User: The target is a VRR-NUC domain-containing protein from bacteria, possibly just one domain of it, and the starting binder is an antibody Fv, a paired VH and VL.
Target sequence: MTPEGKVKKQVKKILDDIGAYHFSPMTAGFGRSGVPDIIACVKGKFIGIECKAGKNEPTLLQKHNMKLINQSGGLSIVVNESNIEALLTLVKEI
Starting design: VH: EVQLVESGGGVVQPGRSLRLSCAASEFTGVILRSHWVRQAPGKGLEWVALISMIKGDKYYADSVKGRFTISRDNSKNTLYLQMNSLRAEDTAVYYCARTQLRNSGPFSGMDVWGQGTTVTVSS VL: EIVMTQSPAFMSATPGDKVNISCKASQDIKKKLNWYQQKPGEAAIFIIQEASKLLPGISPRFSGSGYGTDFTLTINNIESEDAAYYFCLQNYEKRQTFGGGTKVEIK
What does the binding site look like?

Expert: It is a greasy patch with a charged rim. Target Leu75, Ile77, Val78, Ala86, Leu87 and Leu90 supply the grease; Lys63, Lys67, Glu85 and Glu93 supply charge. Numbering simply runs along each chain. All structures and binding effects described here come from computer prediction, not from laboratory measurement. In the starting model VH does the work: Val30 touches target Leu90, Arg33 forms a salt bridge with Glu93, Ile54 and Lys55 lie near the chain end at Ile94, Leu101 meets Ala86 and Thr89, and Asn103 hydrogen-bonds to Asn83.

User: The first step pairs two CDR-H1 swaps, VH Phe27Ile/Arg33Lys. What happens?

Expert: Predicted affinity is lower, so the starting design remains the working design. Residue 27 only grazes the target before and after. Arg33 loses its salt bridge with target Glu93, and Lys33 finds no steady contact. Positive charge alone is probably not enough at 33.

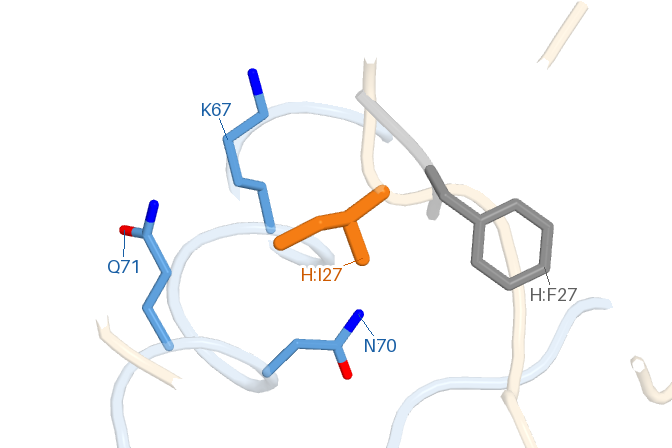
VH Phe27Ile near target Lys67, Asn70 and Gln71, with the old side chain gray, the new one orange and the target blue. In every panel, a dashed line is a polar contact in that particular model; the text follows the consensus of the predictions, so the two can differ.

User: Next come VH Arg33Tyr in CDR-H1 and Leu101Tyr/Asn103Ser in CDR-H3. How do they fare together?

Expert: Computed binding goes up, and all three swaps enter the working design. Tyr33 hydrogen-bonds to target Glu93 and rests against it. Tyr101 reaches Ile77, Asn83, Ala86, Leu87 and Leu90, where Leu101 met only Ala86 and Thr89, and its side chain also bonds to the backbone of Asn83. Ser103 trades the old Asn83 contact for Val78, while its own backbone bonds to Asn80 and Ser82. Tyrosine likely suits this mixed surface because it is both aromatic and polar, though the three swaps are not separated.

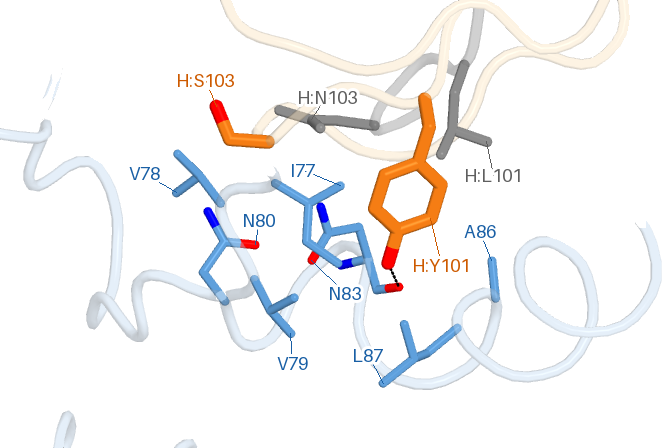
VH Leu101Tyr/Asn103Ser near target Ile77, Val78, Val79, Asn80, Asn83, Ala86 and Leu87.

User: What about VH Val30Tyr in CDR-H1, Lys55Glu in CDR-H2 and VL Lys94Tyr in CDR-L3?

Expert: This step is predicted to be badly damaging, and the working design is unchanged. Before it, Val30 sits against target Leu75, Ile77 and Leu90, Lys55 bonds to the backbone of Lys92 and lies along Glu93, and VL Lys94 is just within reach of Glu93. Afterwards the model cannot settle on a placement. One likely contributor is Lys55Glu, which brings negative charge towards the negative Glu93.

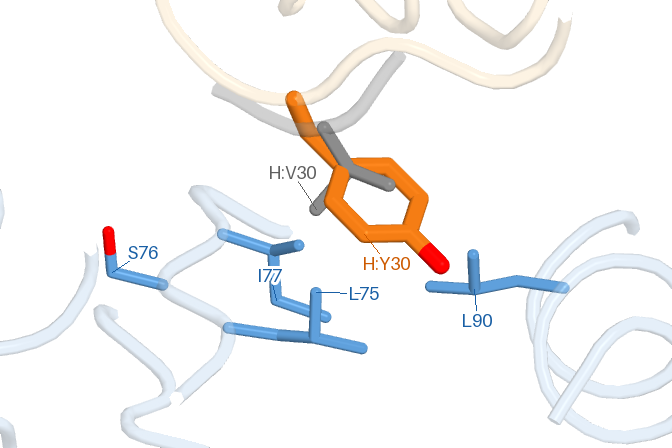
VH Val30Tyr laid onto the earlier design's placement, near target Leu75, Ser76, Ile77 and Leu90.

User: And VH Ser103Asn/Gly105Lys, both in CDR-H3?

Expert: Computed binding goes down sharply, and neither swap is kept. In the working design, Ser103 touches target Val78 and its backbone bonds to Asn80 and Ser82; the backbone of Gly105 also bonds to Ser82. With the swaps no reliable placement emerges. Both new side chains are bulkier, which may disturb this close-fitting loop.

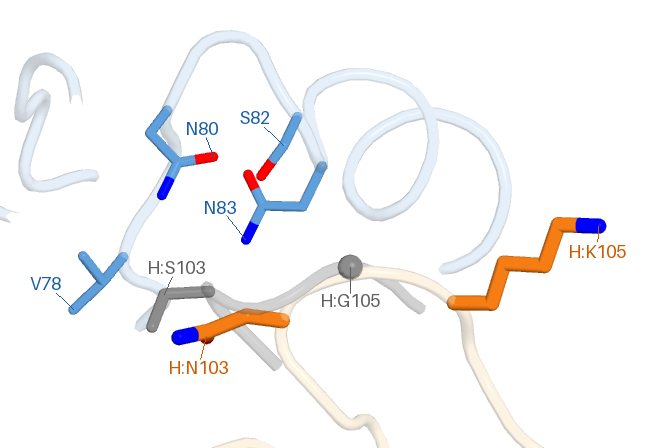
VH Ser103Asn/Gly105Lys near target Val78, Asn80, Ser82 and Asn83.

User: Suppose VH Tyr101Leu/Ser103Asn puts the starting residues back at those two CDR-H3 positions.

Expert: The pair is expected to reduce affinity, so Tyr101 and Ser103 stay. Leu101 keeps target Ala86 and Leu90 but loses Ile77, Asn83 and Leu87, along with the side-chain bond to the Asn83 backbone, which leucine cannot make. Asn103 merely brushes Val78, and the backbone bonds to Asn80 and Ser82 are gone.

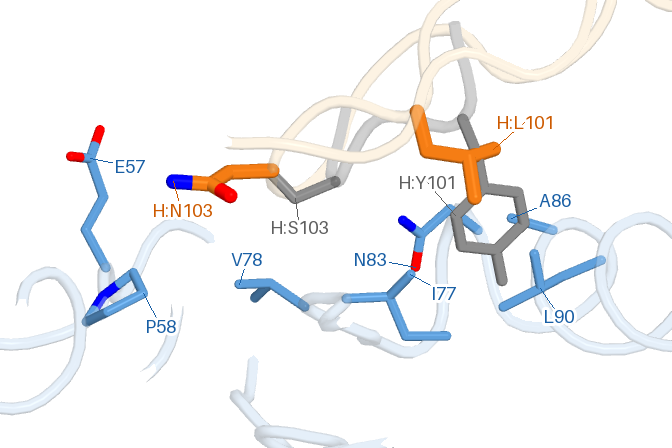
VH Tyr101Leu/Ser103Asn near target Glu57, Pro58, Ile77, Val78, Asn83, Ala86 and Leu90.

User: Now VH Tyr101Leu comes with a different CDR-H3 partner, Gly105Tyr. What is the result?

Expert: Predicted affinity is lower again, and the working design holds. Leu101 touches target Ile77, Ala86 and Leu90, but the contacts with Asn83 and Leu87 disappear. Tyr105 only skims Asn83, and the backbone bond from position 105 to Ser82 is lost. An apolar leucine probably cannot replace tyrosine's mix of contacts at 101.

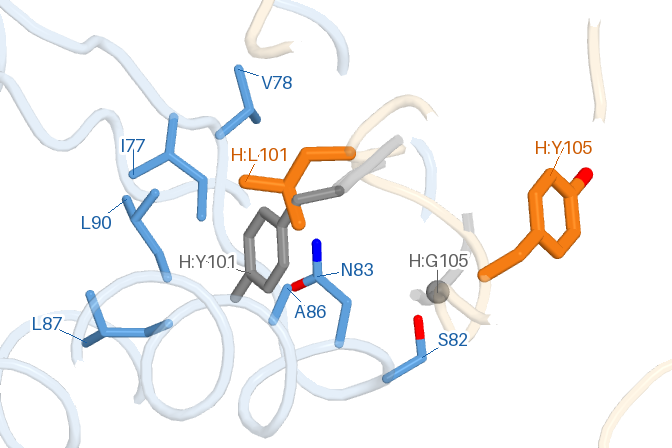
VH Tyr101Leu/Gly105Tyr near target Ile77, Val78, Ser82, Asn83, Ala86, Leu87 and Leu90.

User: The next step joins VH Glu26Gln/Tyr33Lys in CDR-H1 with Arg102Asn in CDR-H3. What does the model say?

Expert: It predicts a large loss, so none of these is carried forward. Glu26 has a salt bridge with target Lys67, which uncharged Gln26 cannot form. Lys33 drops both the hydrogen bond to Glu93 and the contact with it. Asn102 still makes its backbone bond to Asn83, so the visible losses lie at 26 and 33.

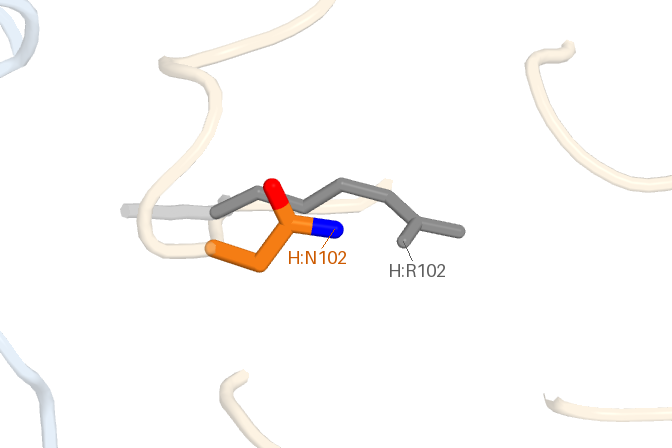
VH Arg102Asn, with no target residue close enough to be drawn.

User: How about VH Ser104Asn/Pro106Val, two more CDR-H3 swaps?

Expert: The pair is predicted to be advantageous, and both swaps join the working design. The contacts don't clearly say why. Residue 104 stays at the edge of target Ser82, while Val106 gives up Pro106's contacts with Asn83 and Ala86. Neighbouring VH Phe107 now meets Glu85 and Ala86, but the Glu26 salt bridge with Lys67 drops out and VL Glu50 lies near the like-charged Glu85.

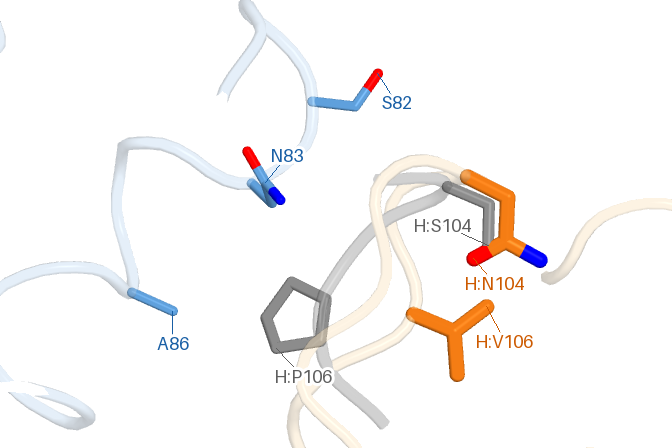
VH Ser104Asn/Pro106Val near target Ser82, Asn83 and Ala86.

User: Then VH Leu32Asp in CDR-H1 with Arg102Met in CDR-H3?

Expert: Computed binding falls a long way, and the working design stays put. Leu32 rests on target Leu90, whereas Asp32 has no steady contact; a charged side chain is a poor match for that greasy neighbour. Met102 gains Ile77 and Ala86 but loses the backbone bond to Asn83. The whole binder also settles differently, so blame cannot be divided.

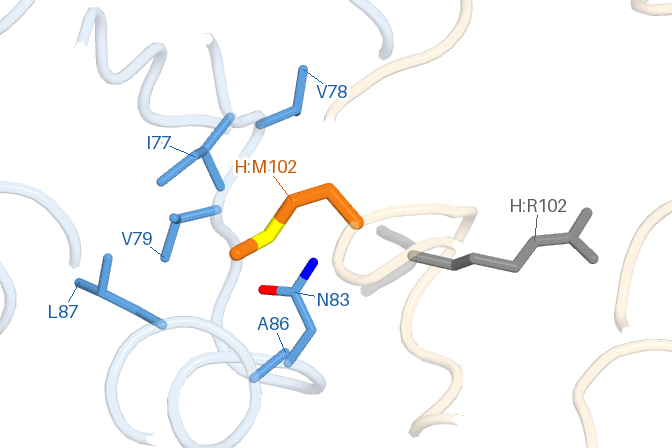
VH Arg102Met near target Ile77, Val78, Val79, Asn83, Ala86 and Leu87.

User: What if CDR-H2 takes VH Ile54His/Lys55Gly?

Expert: That is predicted to be severely damaging, and both original residues remain. Ile54 covers target Glu93 and Ile94; Lys55 touches the same two and bonds to the backbone of Lys92. With the swaps, the model finds no dependable placement. Glycine has no side chain with which to replace lysine's contacts.

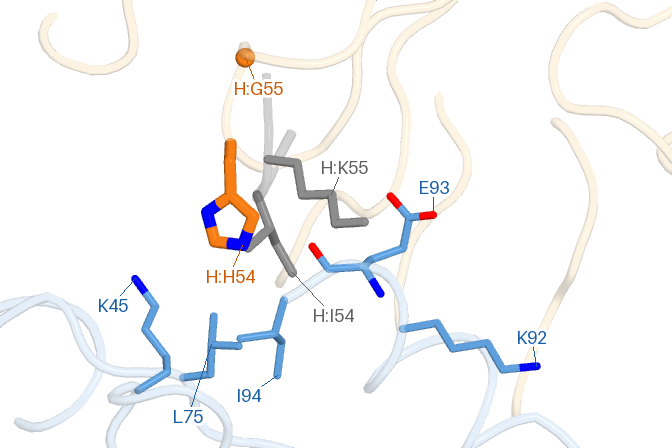
VH Ile54His/Lys55Gly laid onto the earlier design's placement, near target Lys45, Leu75, Lys92, Glu93 and Ile94.

User: VH Val30Gly/Leu32Phe changes two CDR-H1 residues. Does it help or hurt?

Expert: It hurts, by a wide margin in the predictions, and is not adopted. Phe32 actually touches more of the target: Ala86, Thr89 and Leu90. Gly30, however, gives up Ile77 and Leu90, probably because it has no side chain to offer them. Hydrogen bonds made by VH Thr28, Lys55 and Tyr101 vanish too.

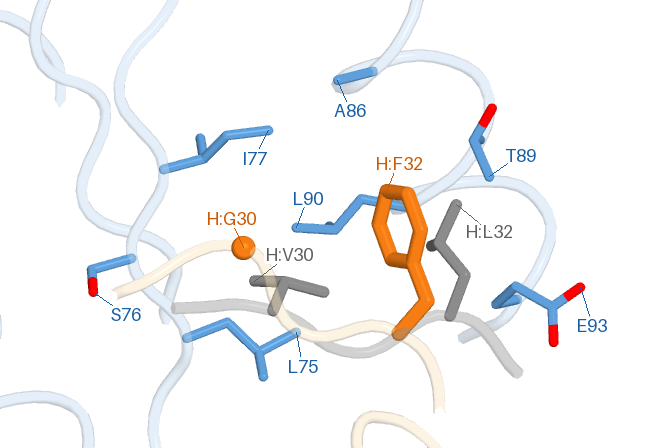
VH Val30Gly/Leu32Phe near target Leu75, Ser76, Ile77, Ala86, Thr89, Leu90 and Glu93.

User: Next is VH Ser103Asn/Gly105Tyr in CDR-H3. Where does that land?

Expert: Predicted affinity is much lower, and the working design is unaltered. Asn103 loses target Val78 and the backbone bond to Asn80, while Tyr105 makes only a glancing contact with Asn83. The binder shifts, regaining the Glu26 salt bridge with Lys67 but losing Leu32's contact with Leu90 and Tyr101's bond to Asn83. Larger side chains may again fit this loop poorly.

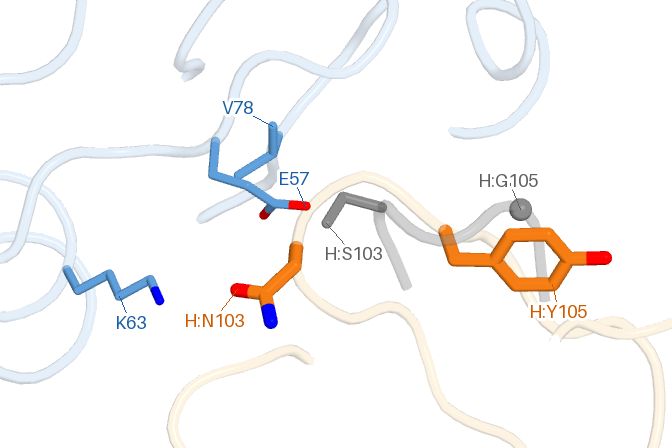
VH Ser103Asn/Gly105Tyr, with the old binder laid onto the new placement, near target Glu57, Lys63 and Val78.

User: And VH Val30Ser in CDR-H1 plus Arg102Gln in CDR-H3?

Expert: The step is expected to reduce affinity greatly, so it is dropped. Ser30 gains a hydrogen bond to target Asn70 but leaves Ile77 and Leu90, which small, polar serine covers poorly. Gln102 loses the backbone bond to Asn83, and the binder moves.

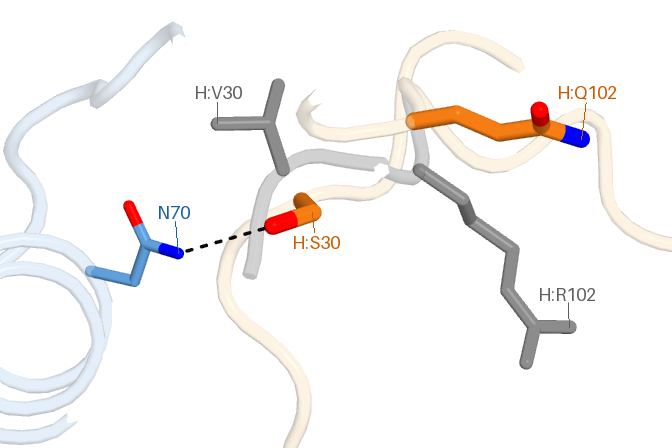
VH Val30Ser, with the old binder laid onto the new placement, near target Asn70.

User: What follows from VH Ile54Gln in CDR-H2 with Tyr101Ser in CDR-H3?

Expert: A large drop in computed binding follows, and neither swap is retained. Gln54 exchanges target Glu93 and Ile94 for Leu75. Ser101 holds nothing steadily, so Tyr101's whole set of contacts goes; serine is probably too small to span them. The binder shifts here as well.

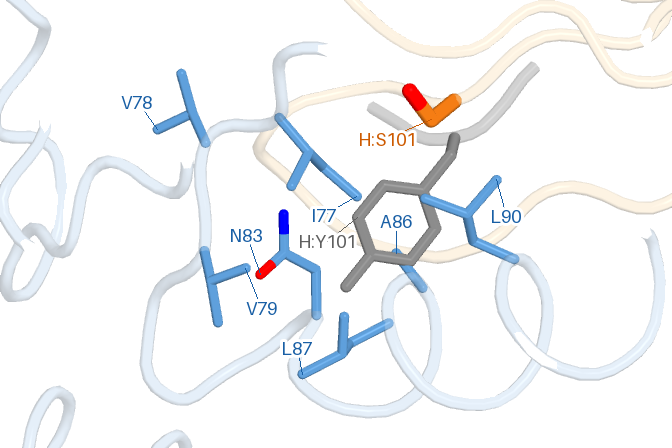
VH Tyr101Ser near target Ile77, Val78, Val79, Asn83, Ala86, Leu87 and Leu90.

User: How does VH Leu32Met in CDR-H1 do alongside VL Lys31His in CDR-L1?

Expert: Predicted affinity is lower, and the working design keeps both old residues. The contacts don't explain it: Met32 touches target Thr89 and Glu93 as well as Leu90, and VL Glu50 no longer crowds Glu85. On the other side, VL His31 loses a marginal contact with Glu85, and VH Phe107 leaves that residue.

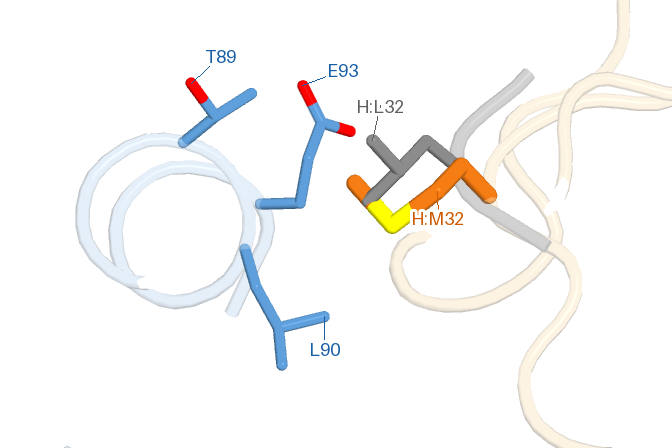
VH Leu32Met near target Thr89, Leu90 and Glu93.

User: Now VH Val30Pro in CDR-H1, Ile54Thr in CDR-H2 and Phe107Tyr in CDR-H3?

Expert: Together they are predicted to be highly damaging, and none is kept. The working design has Val30 on target Ile77 and Leu90, Ile54 on Glu93 and Ile94, and Phe107 on Asn83, Glu85 and Ala86. The model cannot place the variant with confidence, so the cause can't be assigned to any one swap.

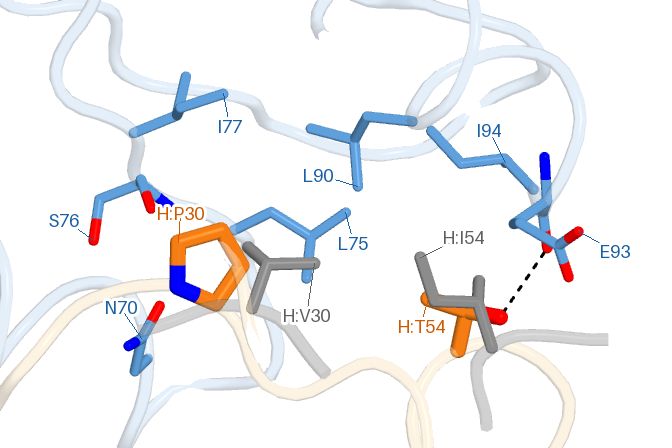
VH Val30Pro/Ile54Thr near target Asn70, Leu75, Ser76, Ile77, Leu90, Glu93 and Ile94.

User: What does VH Leu32Thr/Tyr33Leu in CDR-H1 do with Tyr101Val in CDR-H3?

Expert: Computed binding goes down heavily, leaving the working design as it was. Thr32 and Leu33 have no steady contact, so target Leu90 loses one partner and Glu93 another. Val101 reaches only Ala86 and Thr89. Neither Leu33 nor Val101 can supply tyrosine's side-chain hydrogen bond, a likely part of the loss.

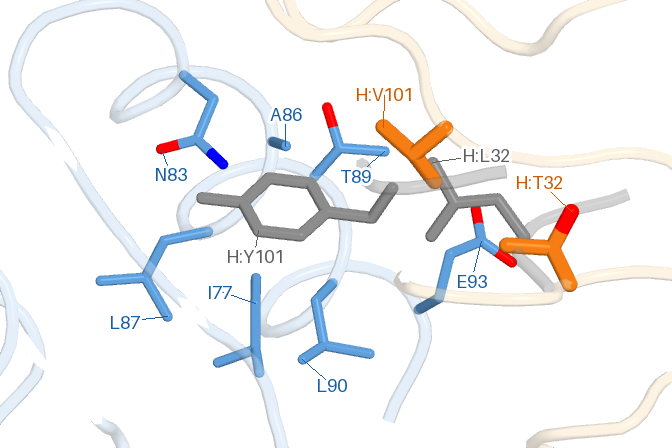
VH Leu32Thr/Tyr101Val near target Ile77, Asn83, Ala86, Leu87, Thr89, Leu90 and Glu93.

User: And VH Thr28Leu in CDR-H1 with Ser52Ala in CDR-H2?

Expert: This step is expected to enhance affinity, and both swaps are carried forward. Leu28 lies across target Lys63, Met66 and Lys67, while its backbone bonds to Asn70 and Ser76; Thr28 had only the Asn70 bond. Ala52 gives up a hydrogen bond to Glu93. The added apolar contact at 28 plausibly outweighs that, though the two are never tested apart.

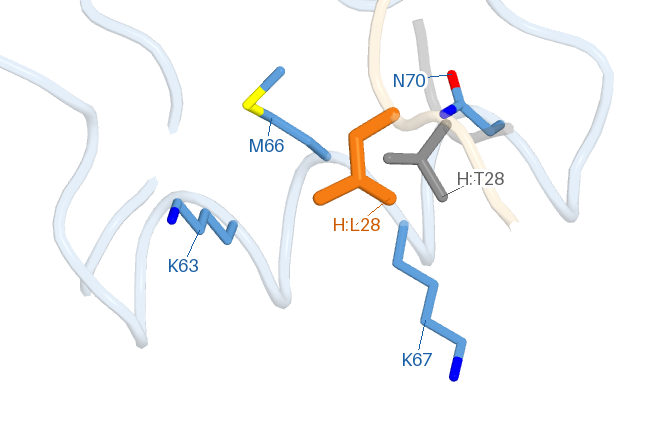
VH Thr28Leu near target Lys63, Met66, Lys67 and Asn70.

User: Which design stands at the end, and how does it compare with the start?

Expert: The working design after Thr28Leu/Ser52Ala is the overall best, with a far higher predicted affinity than the start. It carries VH Thr28Leu/Arg33Tyr/Ser52Ala/Leu101Tyr/Asn103Ser/Ser104Asn/Pro106Val, and VL is unchanged.
Final design: VH: EVQLVESGGGVVQPGRSLRLSCAASEFLGVILYSHWVRQAPGKGLEWVALIAMIKGDKYYADSVKGRFTISRDNSKNTLYLQMNSLRAEDTAVYYCARTQYRSNGVFSGMDVWGQGTTVTVSS VL: EIVMTQSPAFMSATPGDKVNISCKASQDIKKKLNWYQQKPGEAAIFIIQEASKLLPGISPRFSGSGYGTDFTLTINNIESEDAAYYFCLQNYEKRQTFGGGTKVEIK

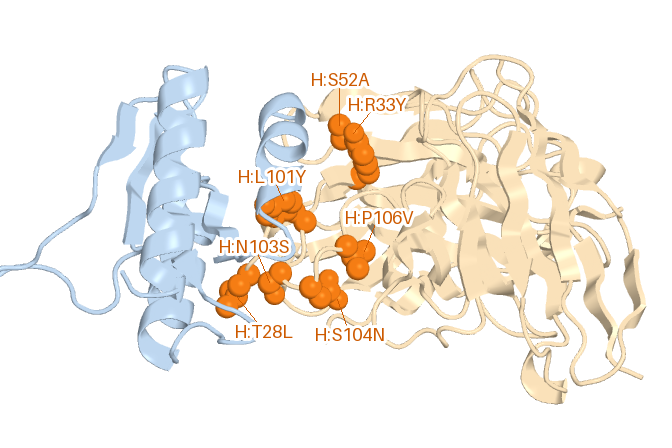
The whole final complex, with the target pale blue, the binder pale orange and the side chains that differ from the start as orange spheres.

User: So what does this target want from a binder?

Expert: The predictions favor a VH-led interface. Tyrosine at 101 is the best supported choice: leucine, serine and valine there all accompany losses, though always with other swaps. Tyrosine also looks best at 33, facing target Glu93, where lysine and leucine lose contact. Positions 30 and 32 favor the apolar valine and leucine beside Leu90; even Phe32 and Met32, which add contacts, come in losing steps. Leucine at 28 suits the stretch from Lys63 to Lys67. In CDR-H2, keep Ile54 and a lysine at 55, near Glu93 and the Lys92 backbone. In CDR-H3, keep serine at 103 and glycine at 105, and leave Arg102, whose backbone bonds to Asn83. Avoid negative charge near Glu93, polar or missing side chains over the greasy patch, and bulk at 103 and 105. Because swaps always came in groups, each of these remains a computed tendency, not an isolated effect.